Design review of a minibinder against large ribosomal subunit protein uL22

The target, uL22 from Myxococcota: MQARALVRGISMSPRKMRVVANLVRNKSVEHAVGLLDLMPKKAAGIISKAIKSAAANAEERSGGDASIDQLRIHTIAVDGGSIAKRWMPRSMGRANRINHRTSHLTVVVTDDE

The starting binder: SNKDEKEERFQKRMERLLEELEEMIKILKEMLKEEGGDGEDSADFREFLEEMIETLERNFRPLRRLLRRLLRRNQ

Predicted starting complex, target first:
């Protein structure tokens, strides 16, 4: 059984988000949340909240059979919006988009191995 | 006793946590070492990595000290 949480429009760069996501990937939910509690709140709080939301969804879907200690992170994926690095002199895409950085975070938890 | 078994499980979880924390700090330091660019994005990313490392190291020392005290009580 799997359950998912999606968080959109995160005001943190995908690069920074991926650092934190990679540190907790493939760990149990309980272990990951514990590790995230030891990290700066700005970076880790968003991921910790998403993991807890996925775990709550798993508990609801299982009718209470899936407890947090039985869950593992199956997928943690960061998709990015544009990163405004710098304007390119030869850029034809005169998009006025460079100041916007967003990330989307997907967390899937499972009780399977 | 049941109390001793519960404390031993806690100690083993704590040991695993400290090992994970050490590994995380090592990974972040390697990333920082490799991030050598001069741009604003590189400087921002280096600052993020430094904040991560500093916070994890700050938490690591007290946890290790606590674990050493618990292990001494059981030995």
């Amino acid at each position: 059984m799997q359950a998912r949480a999606l968080v959109r429009g995160i005001s943190m760069s995908p690069r920074k988000m991926r650092v934190v996501a990679n540190l907790v990937r493939n760990k149990s939910v309980e272990h990951a949340v514990g590790l995230l509690d030891l990290m700066p709140k700005k970076a880790a709080g968003i991921i910790s909240k998403a993991i807890k939301s996925a775990a709550a969804n798993a508990e609801e879907r299982s009718g209470g059979d899936a407890s947090i200690d039985q869950l593992r992170i199956h997928t943690i994926a960061v998709d990015g919006g544009s990163i405004a690095k710098r304007w390119m002199p030869r850029s034809m895409g005169r998009a006025n988009r460079i100041n916007h950085r967003t990330s989307h975070l997907t967390v899937v938890v499972t009780d399977d191995e | 006793s049941n109390k001793d078994e519960k404390e031993e499980r806690f100690q083993k979880r704590m040991e695993r946590l400290l090992e994970e924390l050490e590994e995380m700090i090592k990974i972040l330091k390697e990333m920082l070492k490799e991030e050598g660019g001069d741009g604003e994005d590189s400087a921002d990313f280096r600052e993020f990595l430094e904040e991560m490392i500093e916070t994890l190291e700050r938490n690591f020392r007290p946890l290790r000290r606590l674990l050493r005290r618990l292990l001494r009580r059981n030995q």

The site was a mostly helical, nonpolar patch formed by target V19, V20, L23, L35, L38, M39 and P40, edged by target R15, K16, K27, E30 and H31. The binder covered it with two helices. All structures and outcomes here were predicted by computation, and none was measured.

1. The L17A, M24Y, E35N, F48I mutant was predicted to bind far less avidly than the starting design, which remained the incumbent. It could not be placed reliably on the target. Three swaps reshaped nonpolar contacts and E35N removed the charge paired with target R15, so no single cause could be identified.

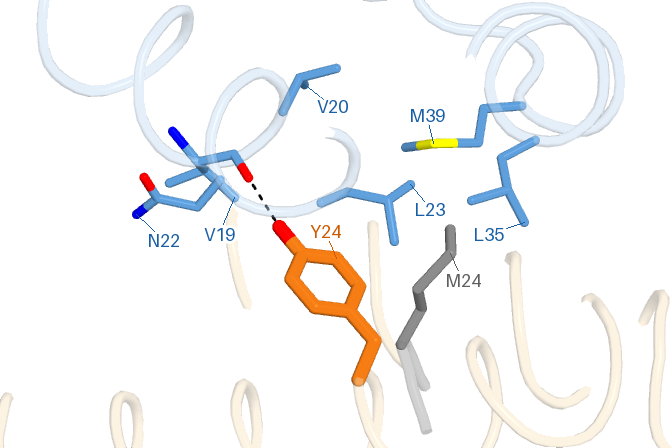
M24Y near target L23, L35 and M39, with the old side chain gray, the new one orange and target residues blue. Each close-up shows one of several predicted models, with close polar atoms joined by dashes; the text follows the consensus of the predictions, so the two can differ.

2. With L21M, D41K, F45L and T55V in place, the modelled binder fell far short of the incumbent. D41K replaced a salt bridge to target R101 with a like charge, F45L gave up target V19, and T55V gave up target M39. Repulsion and thinner packing probably both contributed.

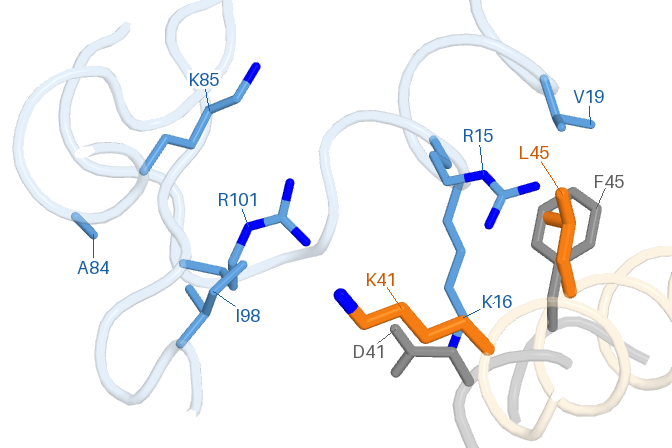
F45L and D41K with target R15, K16, V19 and R101.

3. The binder carrying I27V, L28A, E51Y and L63Q was predicted to underperform the incumbent by a wide margin. Binder V27 and Y51 kept the old contacts, but L28A let go of target L23 and L63Q of target L38. Less cover for those nonpolar side chains may explain the drop.

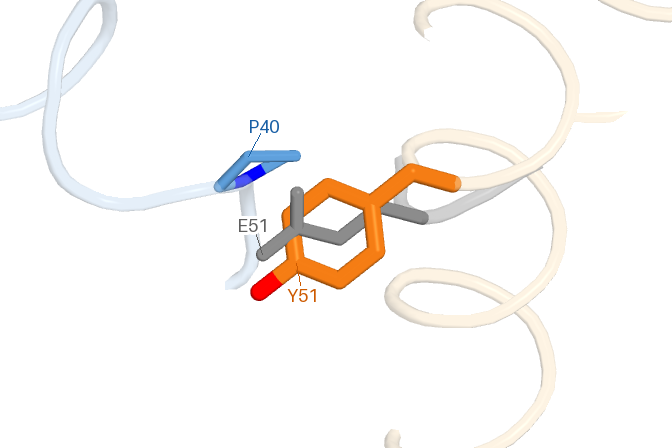
E51Y beside target P40.

4. When R16Q, E20D, E35Q and D41N were applied, predicted binding stayed about flat, and the incumbent stood. Binder D20 kept the salt bridge to target K27, and Q35 hydrogen-bonded to target R15 instead of pairing charges. D41N lost the bridge to target R101, which therefore looked dispensable.

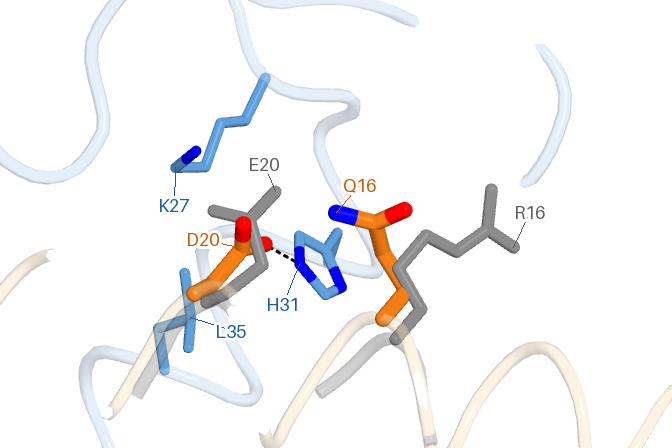
E20D and R16Q with target K27, H31 and L35.

5. R13Y, L21A and M31L modified the binder, and its computed affinity held about steady, so none was kept. The new tyrosine reached target H31, and binder L31 still met target V19. L21A gave up target L38, suggesting that position 21 did not need its bulk.

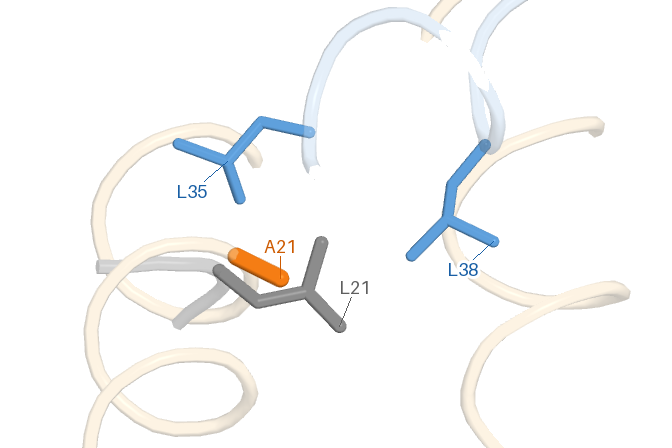
L21A near target L35 and L38.

6. The L28A, E35R, F45L form was expected to grip the target far less tightly. E35R set a positive charge beside target R15, where a salt bridge had been. Binder A28 only grazed target L23, and L45 again missed target V19. Any of these losses could have mattered.

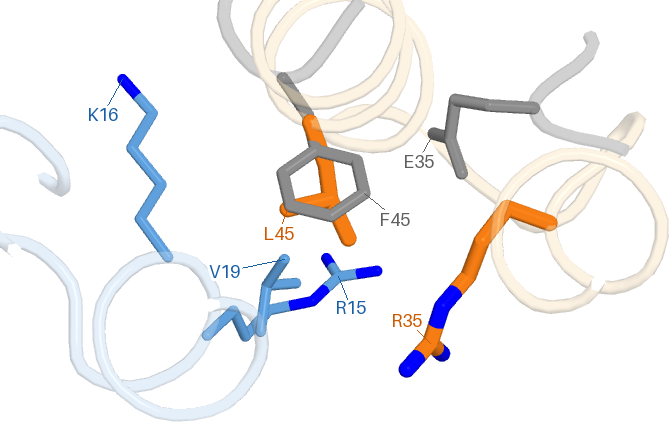
F45L and E35R with target R15, K16 and V19.

7. The E35D, F48Q, L49E, N59F mutant was predicted to bind far less avidly than the incumbent. No dependable bound structure emerged. Binder F48 and L49 had both rested on target V19, and polar replacements would plausibly be costly to bury there.

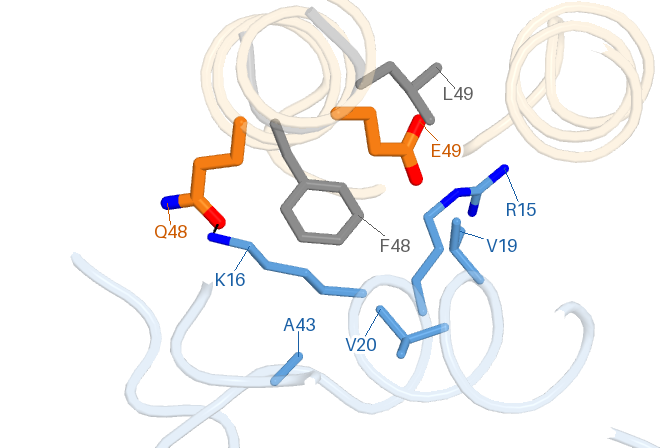
F48Q and L49E near target K16, V19, V20 and A43.

8. With R13Y, R16Q and E20N in place, the binder was predicted to outbind the incumbent, and it took over that role. Binder Y13 lay against target E30 and H31, where arginine had made no lasting contact. Binder Q16 stayed on target H31, and N20 packed against target K27 and L35 without the salt bridge. The first two swaps had each appeared in neutral mutants, so the gain may have come from E20N or from the combination.

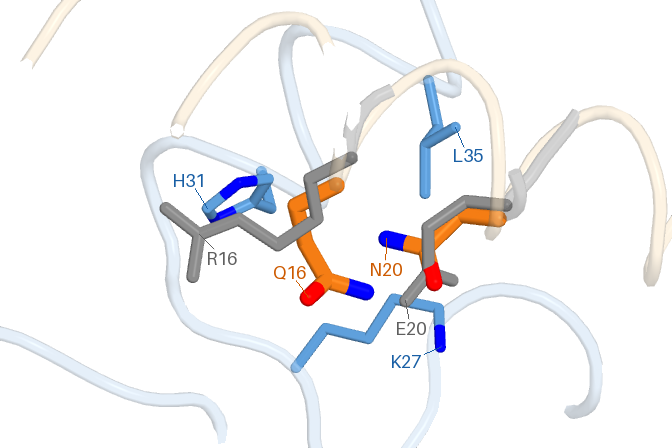
E20N and R16Q with target K27, H31 and L35.

9. The binder carrying Y13F, L17I, E35D and N59S fell far behind the new incumbent in predicted binding. Phenylalanine kept the tyrosine's contacts, but L17I and N59S both lost packing against target L38, although serine retained the hydrogen bond to its backbone. Binder D35, one carbon shorter than glutamate, scarcely reached target R15.

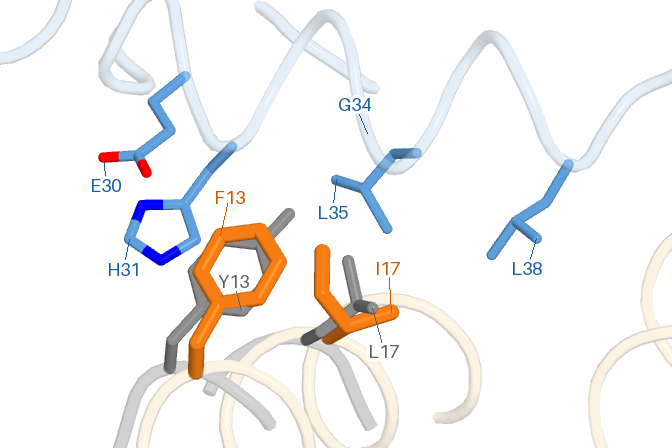
L17I and Y13F with target E30, H31, L35 and L38.

10. When E50R, N59G and R73E were applied, predicted binding went down. Binder positions 50 and 73 had no lasting target contact before or after. N59G was the likeliest cause, since it removed both packing and a hydrogen bond to target L38, and glycine also tends to destabilize helices.

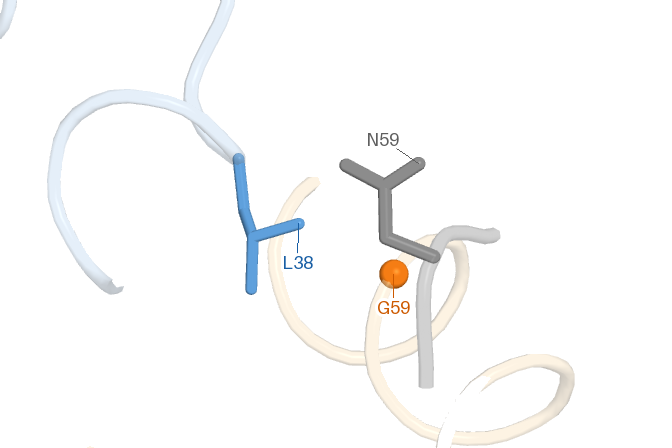
N59G beside target L38.

11. Y13R, Q16R, N20D and M24A modified the binder, and its computed affinity fell. Binder R13 only brushed target E30, and A24 kept target L23 but lost target L35 and M39. A restored salt bridge to target K27 and a hydrogen bond to target H31 evidently did not compensate.

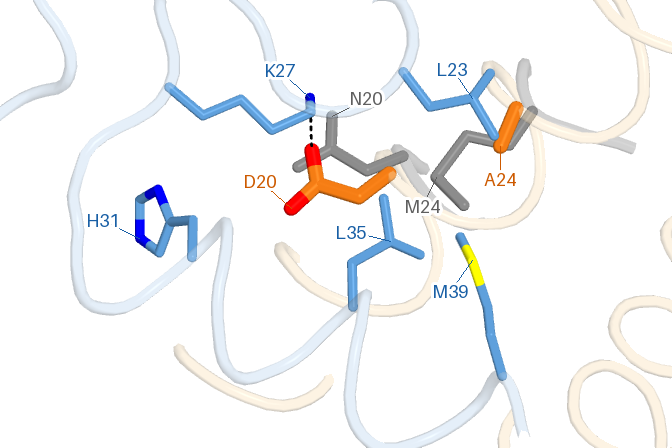
N20D and M24A with target L23, K27, L35 and M39.

12. The M24S, E35Q, N59M form was expected to grip less tightly. Binder S24 touched only target L23, and Q35 traded the salt bridge to target R15 for a hydrogen bond, a change tolerated in mutant 4. Binder M59 still packed against target L38, but its side chain could not donate a hydrogen bond to the backbone.

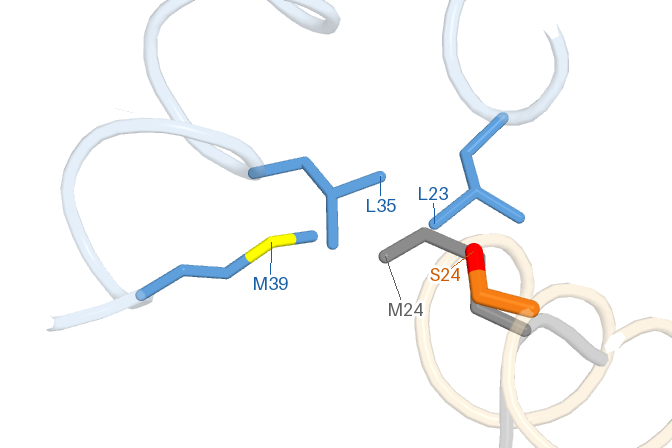
M24S near target L23, L35 and M39.

13. The L21A, M24A, A43K, E50R mutant was predicted to bind more avidly than the incumbent, and all four swaps were carried forward. Both alanines made less contact than their predecessors, while binder K43 and R50 stayed off the target. Elsewhere, binder L17 gained target G34, and binder E23 formed a salt bridge with target K27. Small, helix-favoring residues may have let the first helix settle better, although M24A had also been part of a losing mutant.

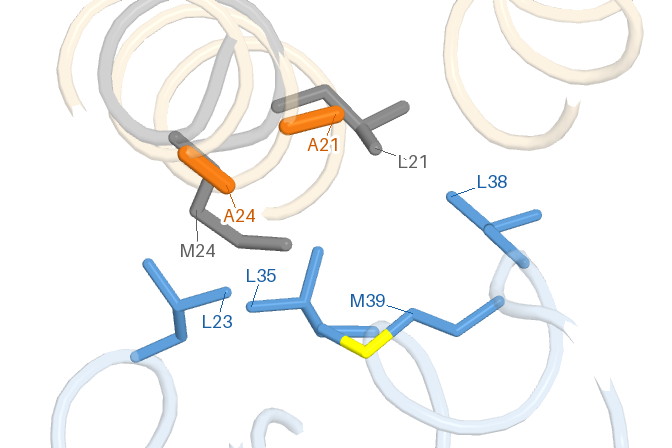
M24A and L21A with target L23, L35, L38 and M39.

14. With L17Y, D44F, F48Y and N59L in place, the modelled binder greatly underperformed the new incumbent. L17Y left target L35 and L38, D44F broke the salt bridge to target K16, F48Y left target A43, and N59L lost the hydrogen bond to target L38. Both tyrosines found hydrogen bonds to the target backbone, apparently a poor exchange.

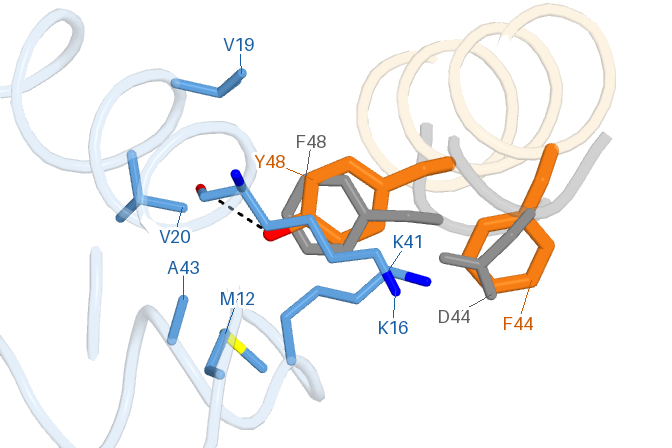
F48Y and D44F with target K16, V19, K41 and A43.

15. The binder carrying M31L, N59G and L70H was predicted to trail the incumbent. Binder L31 kept target V19, and position 70 remained outside the interface. Glycine again erased the contacts of position 59 with target L38, strengthening the inference from mutant 10.

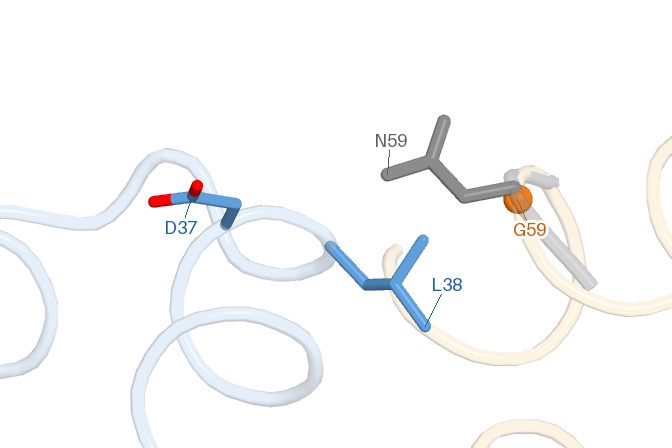
N59G near target D37 and L38.

16. When Y13L, N20R and N59H were applied, predicted binding went down sharply. Y13L lost target H31, N20R brought a like charge up to target K27, and N59H moved from target L38 to target P40. Repulsion may have compounded the lost contacts.

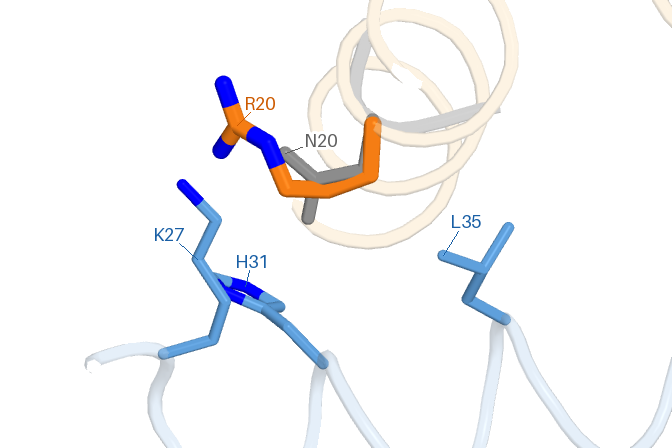
N20R with target K27, H31 and L35.

17. E7N, E30Q, L63V and L66E modified the binder, and its computed affinity held about steady, leaving the incumbent in place. Only L63V lay at the interface. Valine barely reached target L38, suggesting that full contact from this position was not essential.

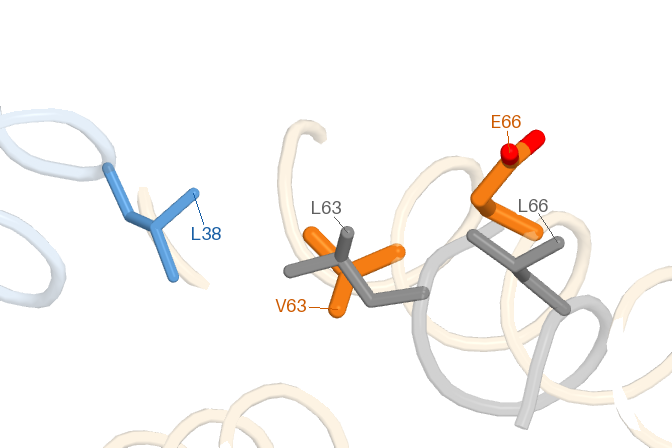
L63V and L66E with target L38.

The best design was mutant 13, which carried R13Y, R16Q, E20N, L21A, M24A, A43K and E50R relative to the start. It was predicted to bind better than the starting binder, with a confidently modelled interface.

Its sequence: SNKDEKEERFQKYMEQLLENAEEAIKILKEMLKEEGGDGEDSKDFREFLREMIETLERNFRPLRRLLRRLLRRNQ

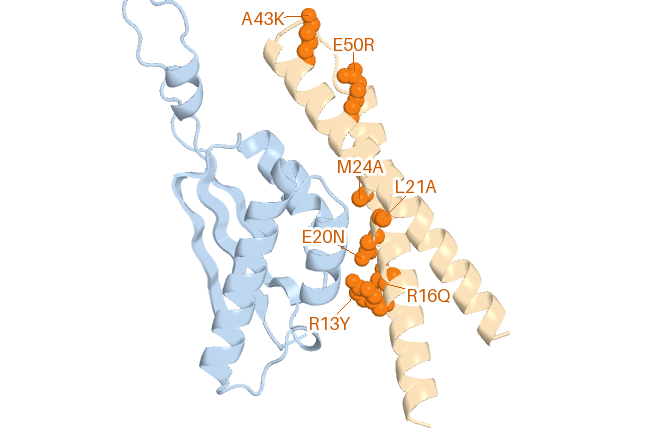
The final complex, with the target pale blue, the binder pale orange and side chains that differ from the start as orange spheres.

The predictions favored a nonpolar core, with binder L17 on target L35 and L38, binder L28 on target L23, and binder F45 and F48 over target K16 and V19. Binder M52 and L56 covered the region around target M39 but were never varied. Contact between binder position 48 and target A43 vanished in every weaker mutant that could be placed, which may make it a useful sign of good seating.

Around that core, they favored asparagine at binder position 59, which both packed against target L38 and hydrogen-bonded to its backbone. Every mutant that replaced it fared worse, though always alongside other swaps. The preferred first helix combined an aromatic residue at 13, neutral amides at 16 and 20, and alanines at 21 and 24. Acidic binder E23, E35 and D44 met target K27, R15 and K16 respectively, although glutamine at 35 was tolerated once.

The predictions argued against positive charges facing target R15, K27 or R101, and against shrinking or adding polarity to binder positions 17, 28, 45 and 48. Because no swap was tested alone, these preferences were inferred from combinations.